Designing a minibinder against an Rrf2 family regulator

A tryptophan, with its broad, flat indole ring, sits on a helix of our target, an Rrf2 family transcriptional regulator from a Planctomycetota bacterium. Facing it is a 77-residue minibinder that meets the target with two helices. All structures and binding effects here are computed rather than measured, so they may be mistaken.

The target, which may be one domain of the full protein: MKIKQATAYALHATMYMVRHMTQLPATVKTIARAESIPSKYLAKIFRQLAGAGLIRAASPRGKGYIFARDPEDISILEIFEAIEGGPLFDDCFMRHCQCGGTPENCGIYSAWREAMSKVTDHLAATNLVTAAWDHLPHRFDELPSNA

The starting binder: SRRRRRLRREARRHMRRARRLQKEADEKRRKVREASRRRAGGDDGDAEERRKAWSEEMQRLARQLVREYRKALRLAQ

That tryptophan is the target's Trp133, and the binder's Ala25, Met58, Ala62 and Leu65 gather around it. Nearby, the binder's Gln22 makes hydrogen bonds with the target's stretch from Arg19 to Gln23. Each trial changes the binder and is compared with the running best, initially this starting design.

What happens if Ala25 goes to Leu on the first helix and Met58 to Glu on the second? The predicted effect is strongly negative. Both original residues rest against the target's Trp133, and the variant has no reliable placement on the target, leaving no new contacts to inspect. Leucine may crowd the ring, or glutamate may put a charge where it is poorly solvated, but we cannot separate the two. We keep the starting design.

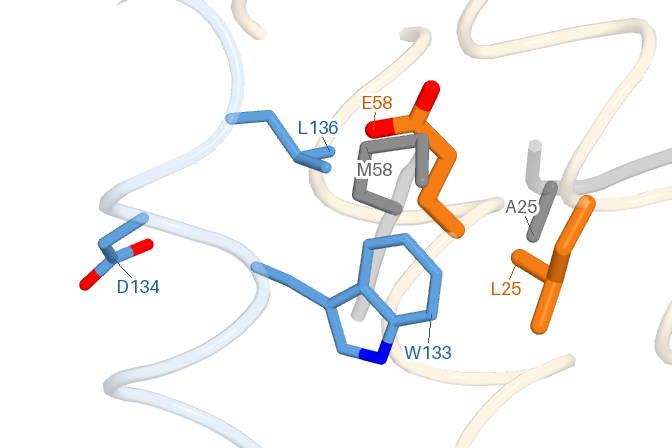
Ala25 to Leu and Met58 to Glu near the target's Trp133, Asp134 and Leu136, with old side chains in gray, new ones in orange and target residues in blue. Each close-up shows one of several predicted models, with close polar atoms joined by dashes; only those that persist from model to model count as bonds in the text.

How about Arg29 to Lys, on the first helix? The modelled interaction gets much weaker. Arg29 lies against the target's Arg19 despite their like charges, and with lysine the binding arrangement becomes uncertain. Lysine keeps the charge but lacks the flat guanidinium group that lets arginines stack, so shape may be what matters here. Arginine stays.

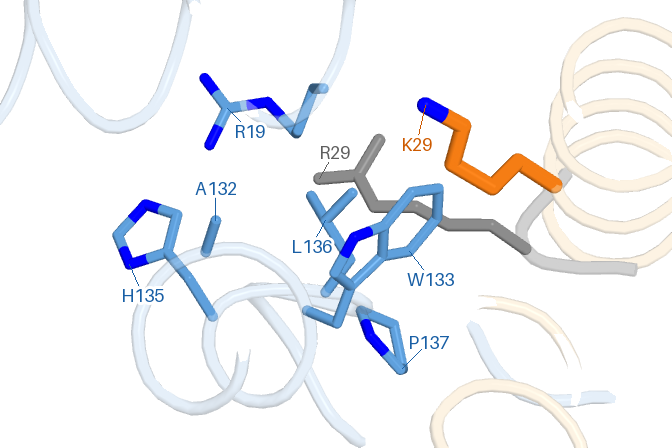
Arg29 to Lys, with the target's Arg19, Trp133 and His135.

Suppose we take Val32 to Trp, a turn further along? This is predicted to stabilize the complex. Valine touches Leu136 in a target loop, and tryptophan keeps that partner, plausibly covering it with more nonpolar surface. The binder's Gln59 also gains contact and a hydrogen bond with the target's Thr130, so some of the benefit may be indirect. Trp32 joins the running best.

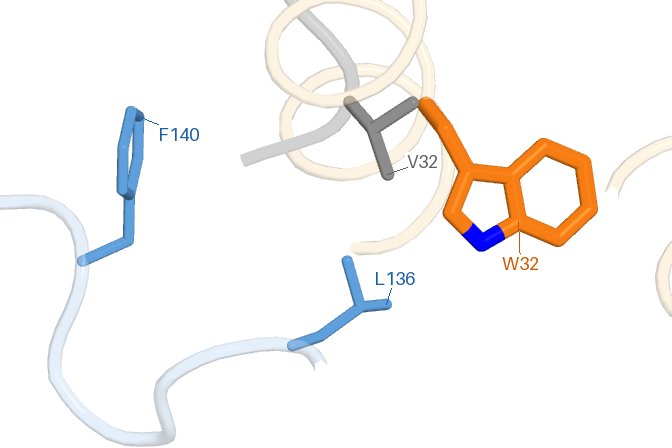
Val32 to Trp beside the target's Leu136 and Phe140.

What does Arg70 to Phe do on the second helix? It is predicted to be harmful. Arginine forms salt bridges with the target's Asp70 and Glu72, whereas phenylalanine lies against the target's Met21, Asp70 and Pro71. Elsewhere, the binder's Gln22 loses its contact with Arg19 and its hydrogen bond to Gln23, and the binder's Asp26 leaves Trp133. In this setting the new packing apparently fails to repay those losses, and the change is not kept.

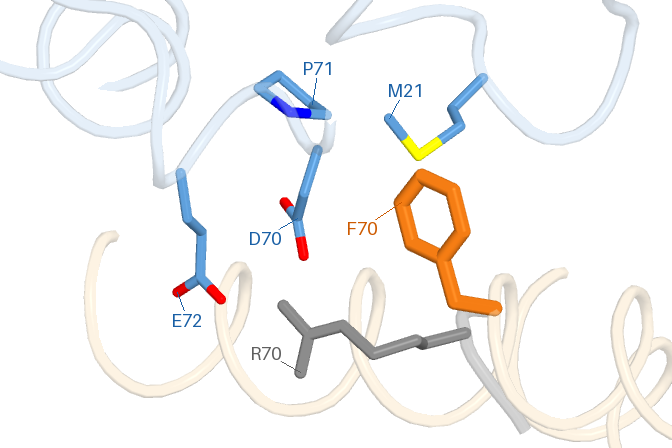
Arg70 to Phe, with the target's Met21, Asp70, Pro71 and Glu72.

And Gln22 to Arg, in the first helix? The predicted effect is negative, and large. Glutamine nestles against the target's Arg19, His20 and Thr22, making hydrogen bonds to the backbone of Met21 and Thr22 and to the Thr22 and Gln23 side chains. With arginine, no dependable complex emerges. A compact amide can both donate and accept hydrogen bonds, which a longer, charged donor probably cannot imitate. We stay with glutamine.

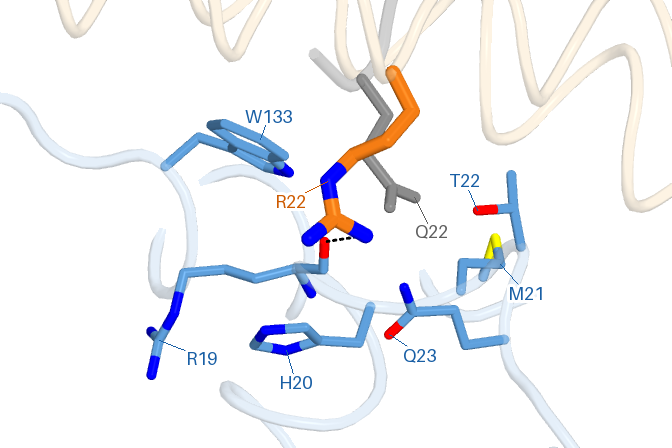
Gln22 to Arg beside the target's stretch from Arg19 to Gln23.

Where does Ala62 to Tyr take us? It is predicted to destabilize the complex severely. The alanine, on the second helix, sits directly against the target's Trp133, and the tyrosine variant cannot be placed with confidence. The likely reading is that there is room for a methyl group but not for a second ring. Alanine remains.

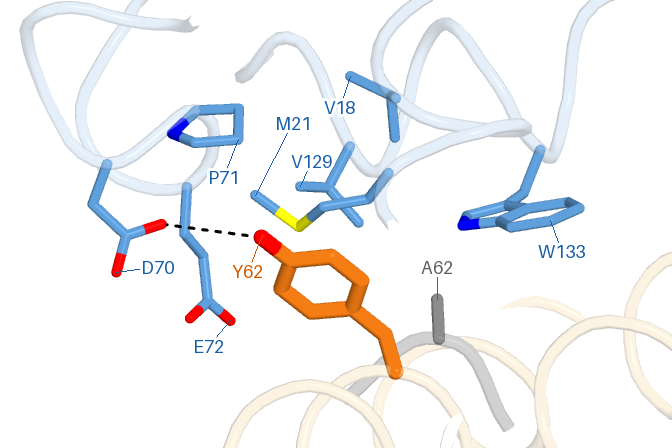
Ala62 to Tyr, with the target's Met21, Val129 and Trp133.

What about Leu65 to Tyr, on the same helix? The modelled interaction gets weaker. Leucine touches the target's Met21 and Trp133. Tyrosine keeps both and adds hydrogen bonds to the backbone of Val18 and Met21, while the binder's Arg29 and Leu61 pick up contacts with Trp133. But the binder's Gln22 loses its bonds to the backbone of Met21 and Thr22, and Asp26 again leaves Trp133. The new bonds seem to come at the expense of more useful ones, so we keep leucine.

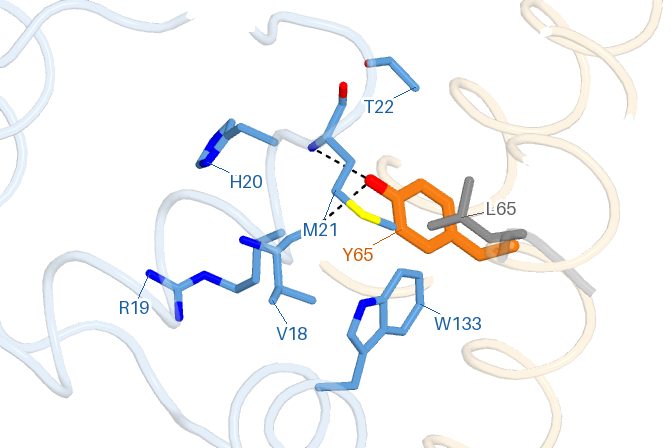
Leu65 to Tyr among the target's Val18, Met21 and Trp133.

How does the first helix respond to Arg33 to Ile? The change is predicted to be helpful. Arginine lies along the target's Pro137 and Phe140, while isoleucine settles against Leu136 and Pro137. A branched hydrocarbon probably suits this nonpolar loop surface better than a flexible, charged chain, even though the binder's Asp26 loses some contact with Trp133. Ile33 is carried forward with Trp32.

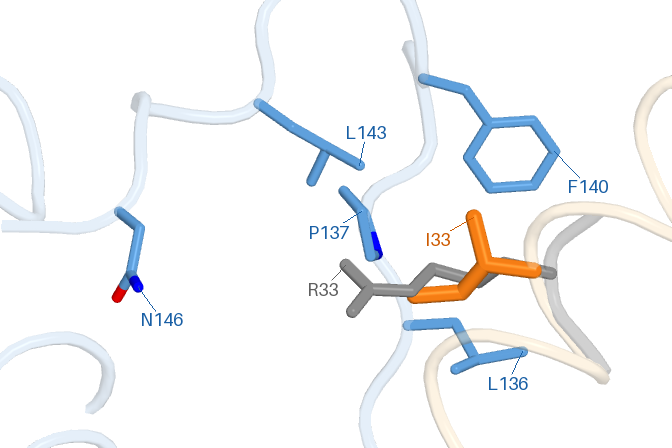
Arg33 to Ile, with the target's Leu136, Pro137 and Phe140.

What if Asp26 to Thr is paired with Arg70 to Phe? The modelled interaction gets stronger. On the first helix, aspartate only grazes the target's Trp133, and threonine brushes both that ring and Arg19. Phe70 again gives up the salt bridges, now resting on the target's Asp70 and Pro71, and the binder's Trp54 loses touch with Leu136.

These contacts do not readily explain the gain. Phe70 was predicted to be harmful earlier, but this time the contacts of Gln22 survive, and both Thr26 and Ile33 are present. Since threonine is never tried alone, the credit belongs to the pair in this background. Both changes enter the running best.

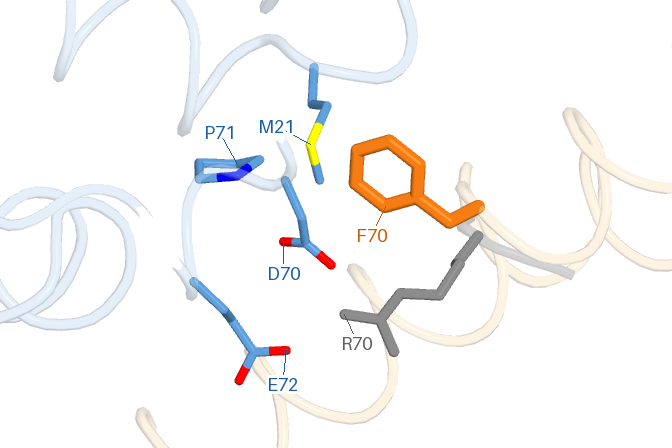
Arg70 to Phe near the target's Asp70, Pro71 and Glu72.

What follows from Gln22 to Phe? It is predicted to be very harmful. Glutamine's hydrogen bonds to the target's Met21, Thr22 and Gln23 are beyond a phenyl ring, and the variant finds no convincing way to sit on the target. Taken with the arginine result, this suggests that the site needs the amide's size and bonding pattern together. Gln22 is retained.

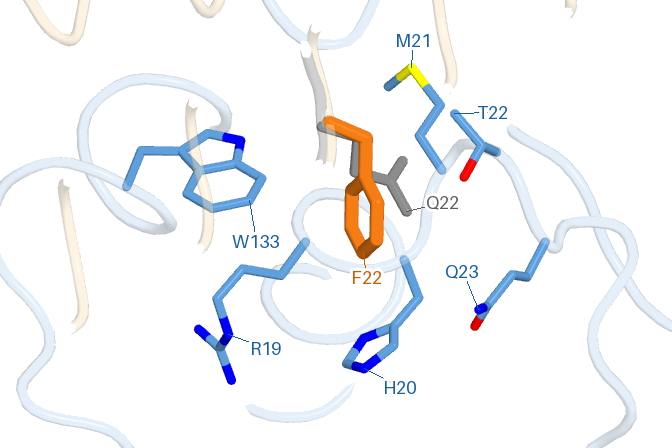
Gln22 to Phe, with the target's Arg19, Met21, Thr22 and Gln23.

Now, how does Arg29 to His fare? The predicted effect is negative. In the running best, arginine touches the target's Arg19 and Trp133 and makes a hydrogen bond to the backbone of His135. Histidine keeps only the Trp133 contact. The binder's Trp54 gains contact with that ring, but Leu65 loses it and Trp32 parts from Leu136. With lysine also disfavored, arginine's combination of reach and a flat bonding tip seems to outweigh the nearby like charge. We keep it.

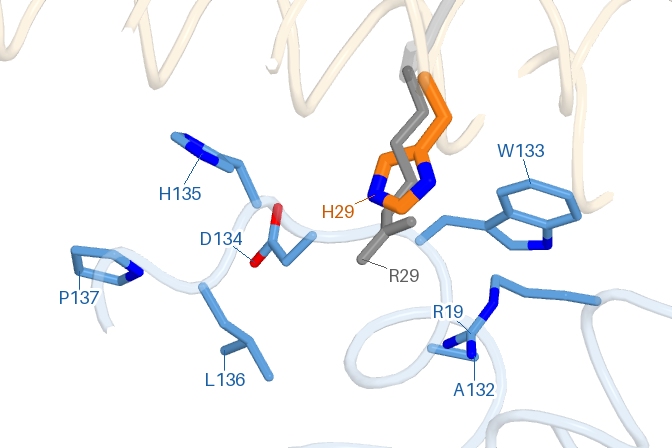
Arg29 to His, with the target's Arg19, Trp133 and His135.

What comes of Ala18 to Ile together with Arg63 to Pro? The pair is predicted to destabilize the complex greatly. Ala18, on the first helix, just reaches the target's Thr22, and Arg63, on the second, has only a glancing contact with Glu72. The variant has no trustworthy docked arrangement. Proline lacks the backbone NH that a helix needs, and isoleucine may crowd its neighbors, so either could be responsible. Neither is kept.

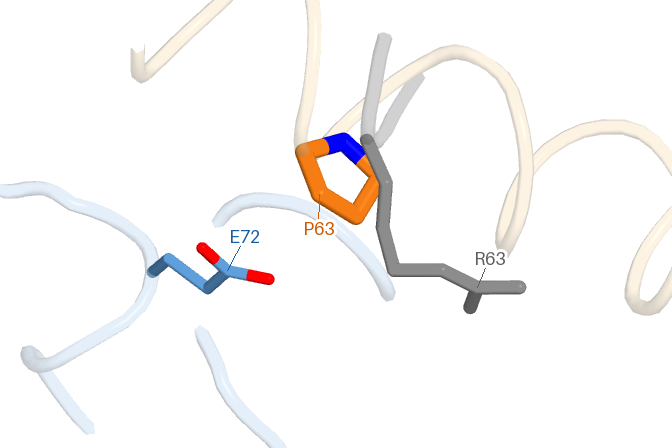
Arg63 to Pro near the target's Glu72.

Consider Ser55 to Arg on the second helix: what should we expect? It is predicted to be harmless, with no clear gain. Serine makes a hydrogen bond to the target's Asp134. Arginine lies against the same residue and forms a salt bridge, and the binder's Trp54 regains Leu136. Perhaps the cost of ordering and desolvating a long side chain cancels the attraction. The running best keeps serine.

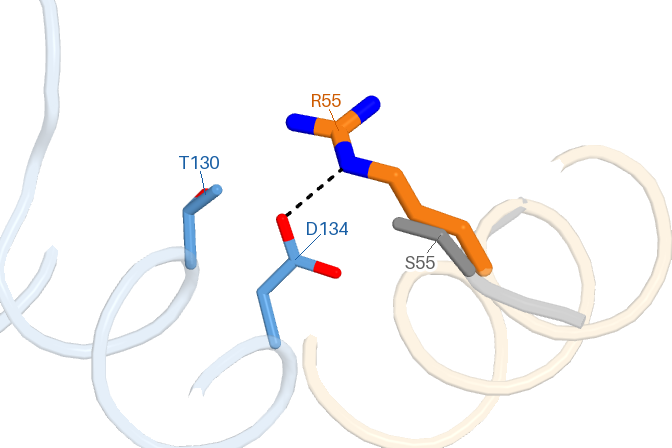
Ser55 to Arg, with the target's Thr130 and Asp134.

What do Ala25 to Trp and Phe70 to His do together? The modelled interaction gets far weaker. Tryptophan keeps alanine's contact with the target's Trp133 and adds Arg19, while histidine keeps the target's Asp70 but loses Pro71. The binder's Arg29 also comes away from Trp133, and Gln59 no longer rests against Thr130. Bulk at position 25 may push the surfaces apart, which would fit the earlier leucine variant, but neither trial isolates that position. Both changes are set aside.

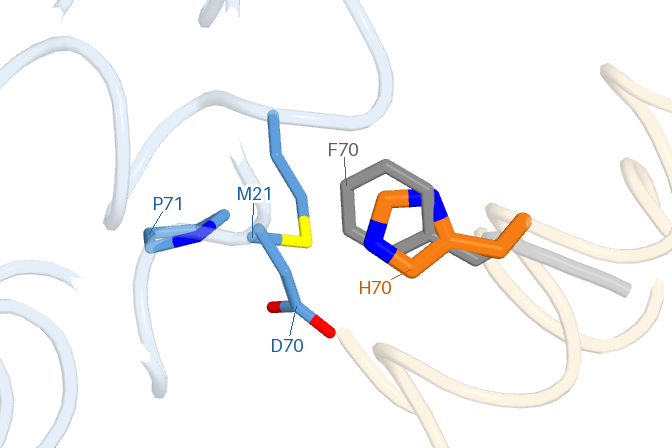
Phe70 to His beside the target's Met21, Asp70 and Pro71.

How about Met58 to Thr? The predicted effect is about neutral. Threonine touches the target's Trp133 as methionine does, although the binder's Leu65 loses its contact with the ring. A smaller, uncharged residue appears to be enough here. That is compatible with charge being a problem in the earlier glutamate variant, without proving it. With nothing gained, methionine stays.

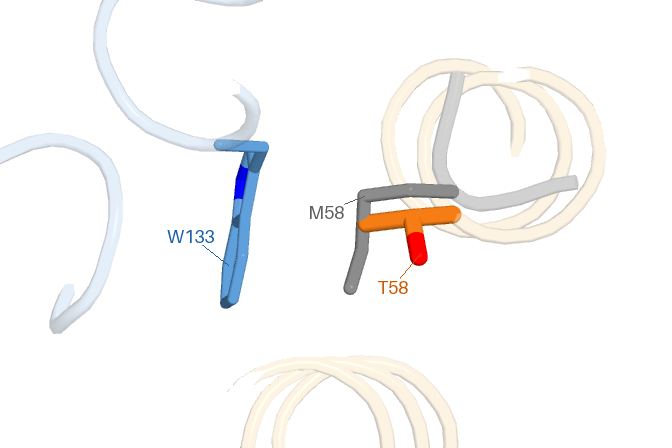
Met58 to Thr against the target's Trp133.

And what of Ala18 to Glu? It is predicted to be severely harmful. Alanine makes only light contact with the target's Thr22, yet with glutamate the model cannot settle on a bound arrangement. So slight a contact does not explain this. The variant containing Ile18 fared similarly, so there may be little room here, one turn from the binder's Gln22. Alanine is kept.

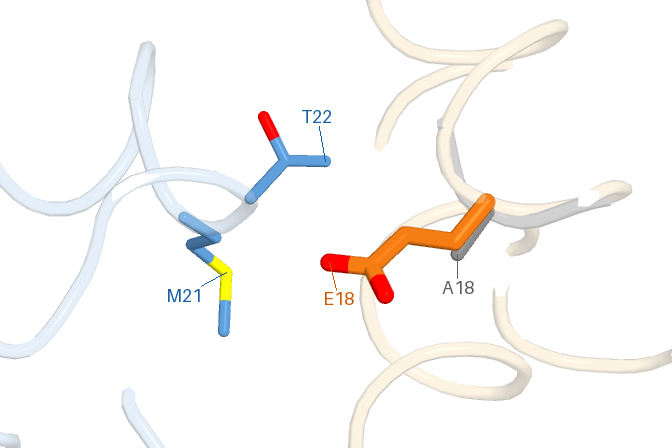
Ala18 to Glu, with the target's Met21 and Thr22.

The best design overall therefore carries Asp26 to Thr, Val32 to Trp, Arg33 to Ile and Arg70 to Phe. Its modelled interaction is much stronger than that of the start, and its interface is predicted with confidence.

Its sequence: SRRRRRLRREARRHMRRARRLQKEATEKRRKWIEASRRRAGGDDGDAEERRKAWSEEMQRLARQLVREYFKALRLAQ

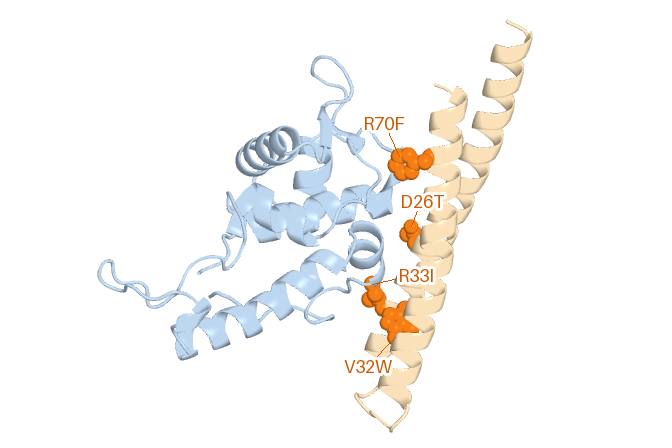
The whole final complex, with the target in pale blue, the binder in pale orange and the side chains that differ from the start as orange spheres.

So what does this target want from a binder? The predictions favor a close, uncharged cradle for its Trp133, with alanine at binder positions 25 and 62, leucine at 65, and methionine or threonine at 58. They favor glutamine at 22 to bond with the target's stretch from Met21 to Gln23, and arginine at 29 to span Arg19, Trp133 and His135. The target's Leu136 and Pro137 are best met by hydrophobic side chains, here Trp32 and Ile33. Its Asp134 accepts serine or arginine at binder position 55, and Phe70 is favored only in the company of Thr26 and Ile33.

The predictions argue against aromatic bulk at 62 or 65, against replacing Gln22 or Arg29, and against glutamate at 18. With less certainty, since these came in paired changes, they also discourage larger residues at 25, a negative charge at 58 and proline within the second helix.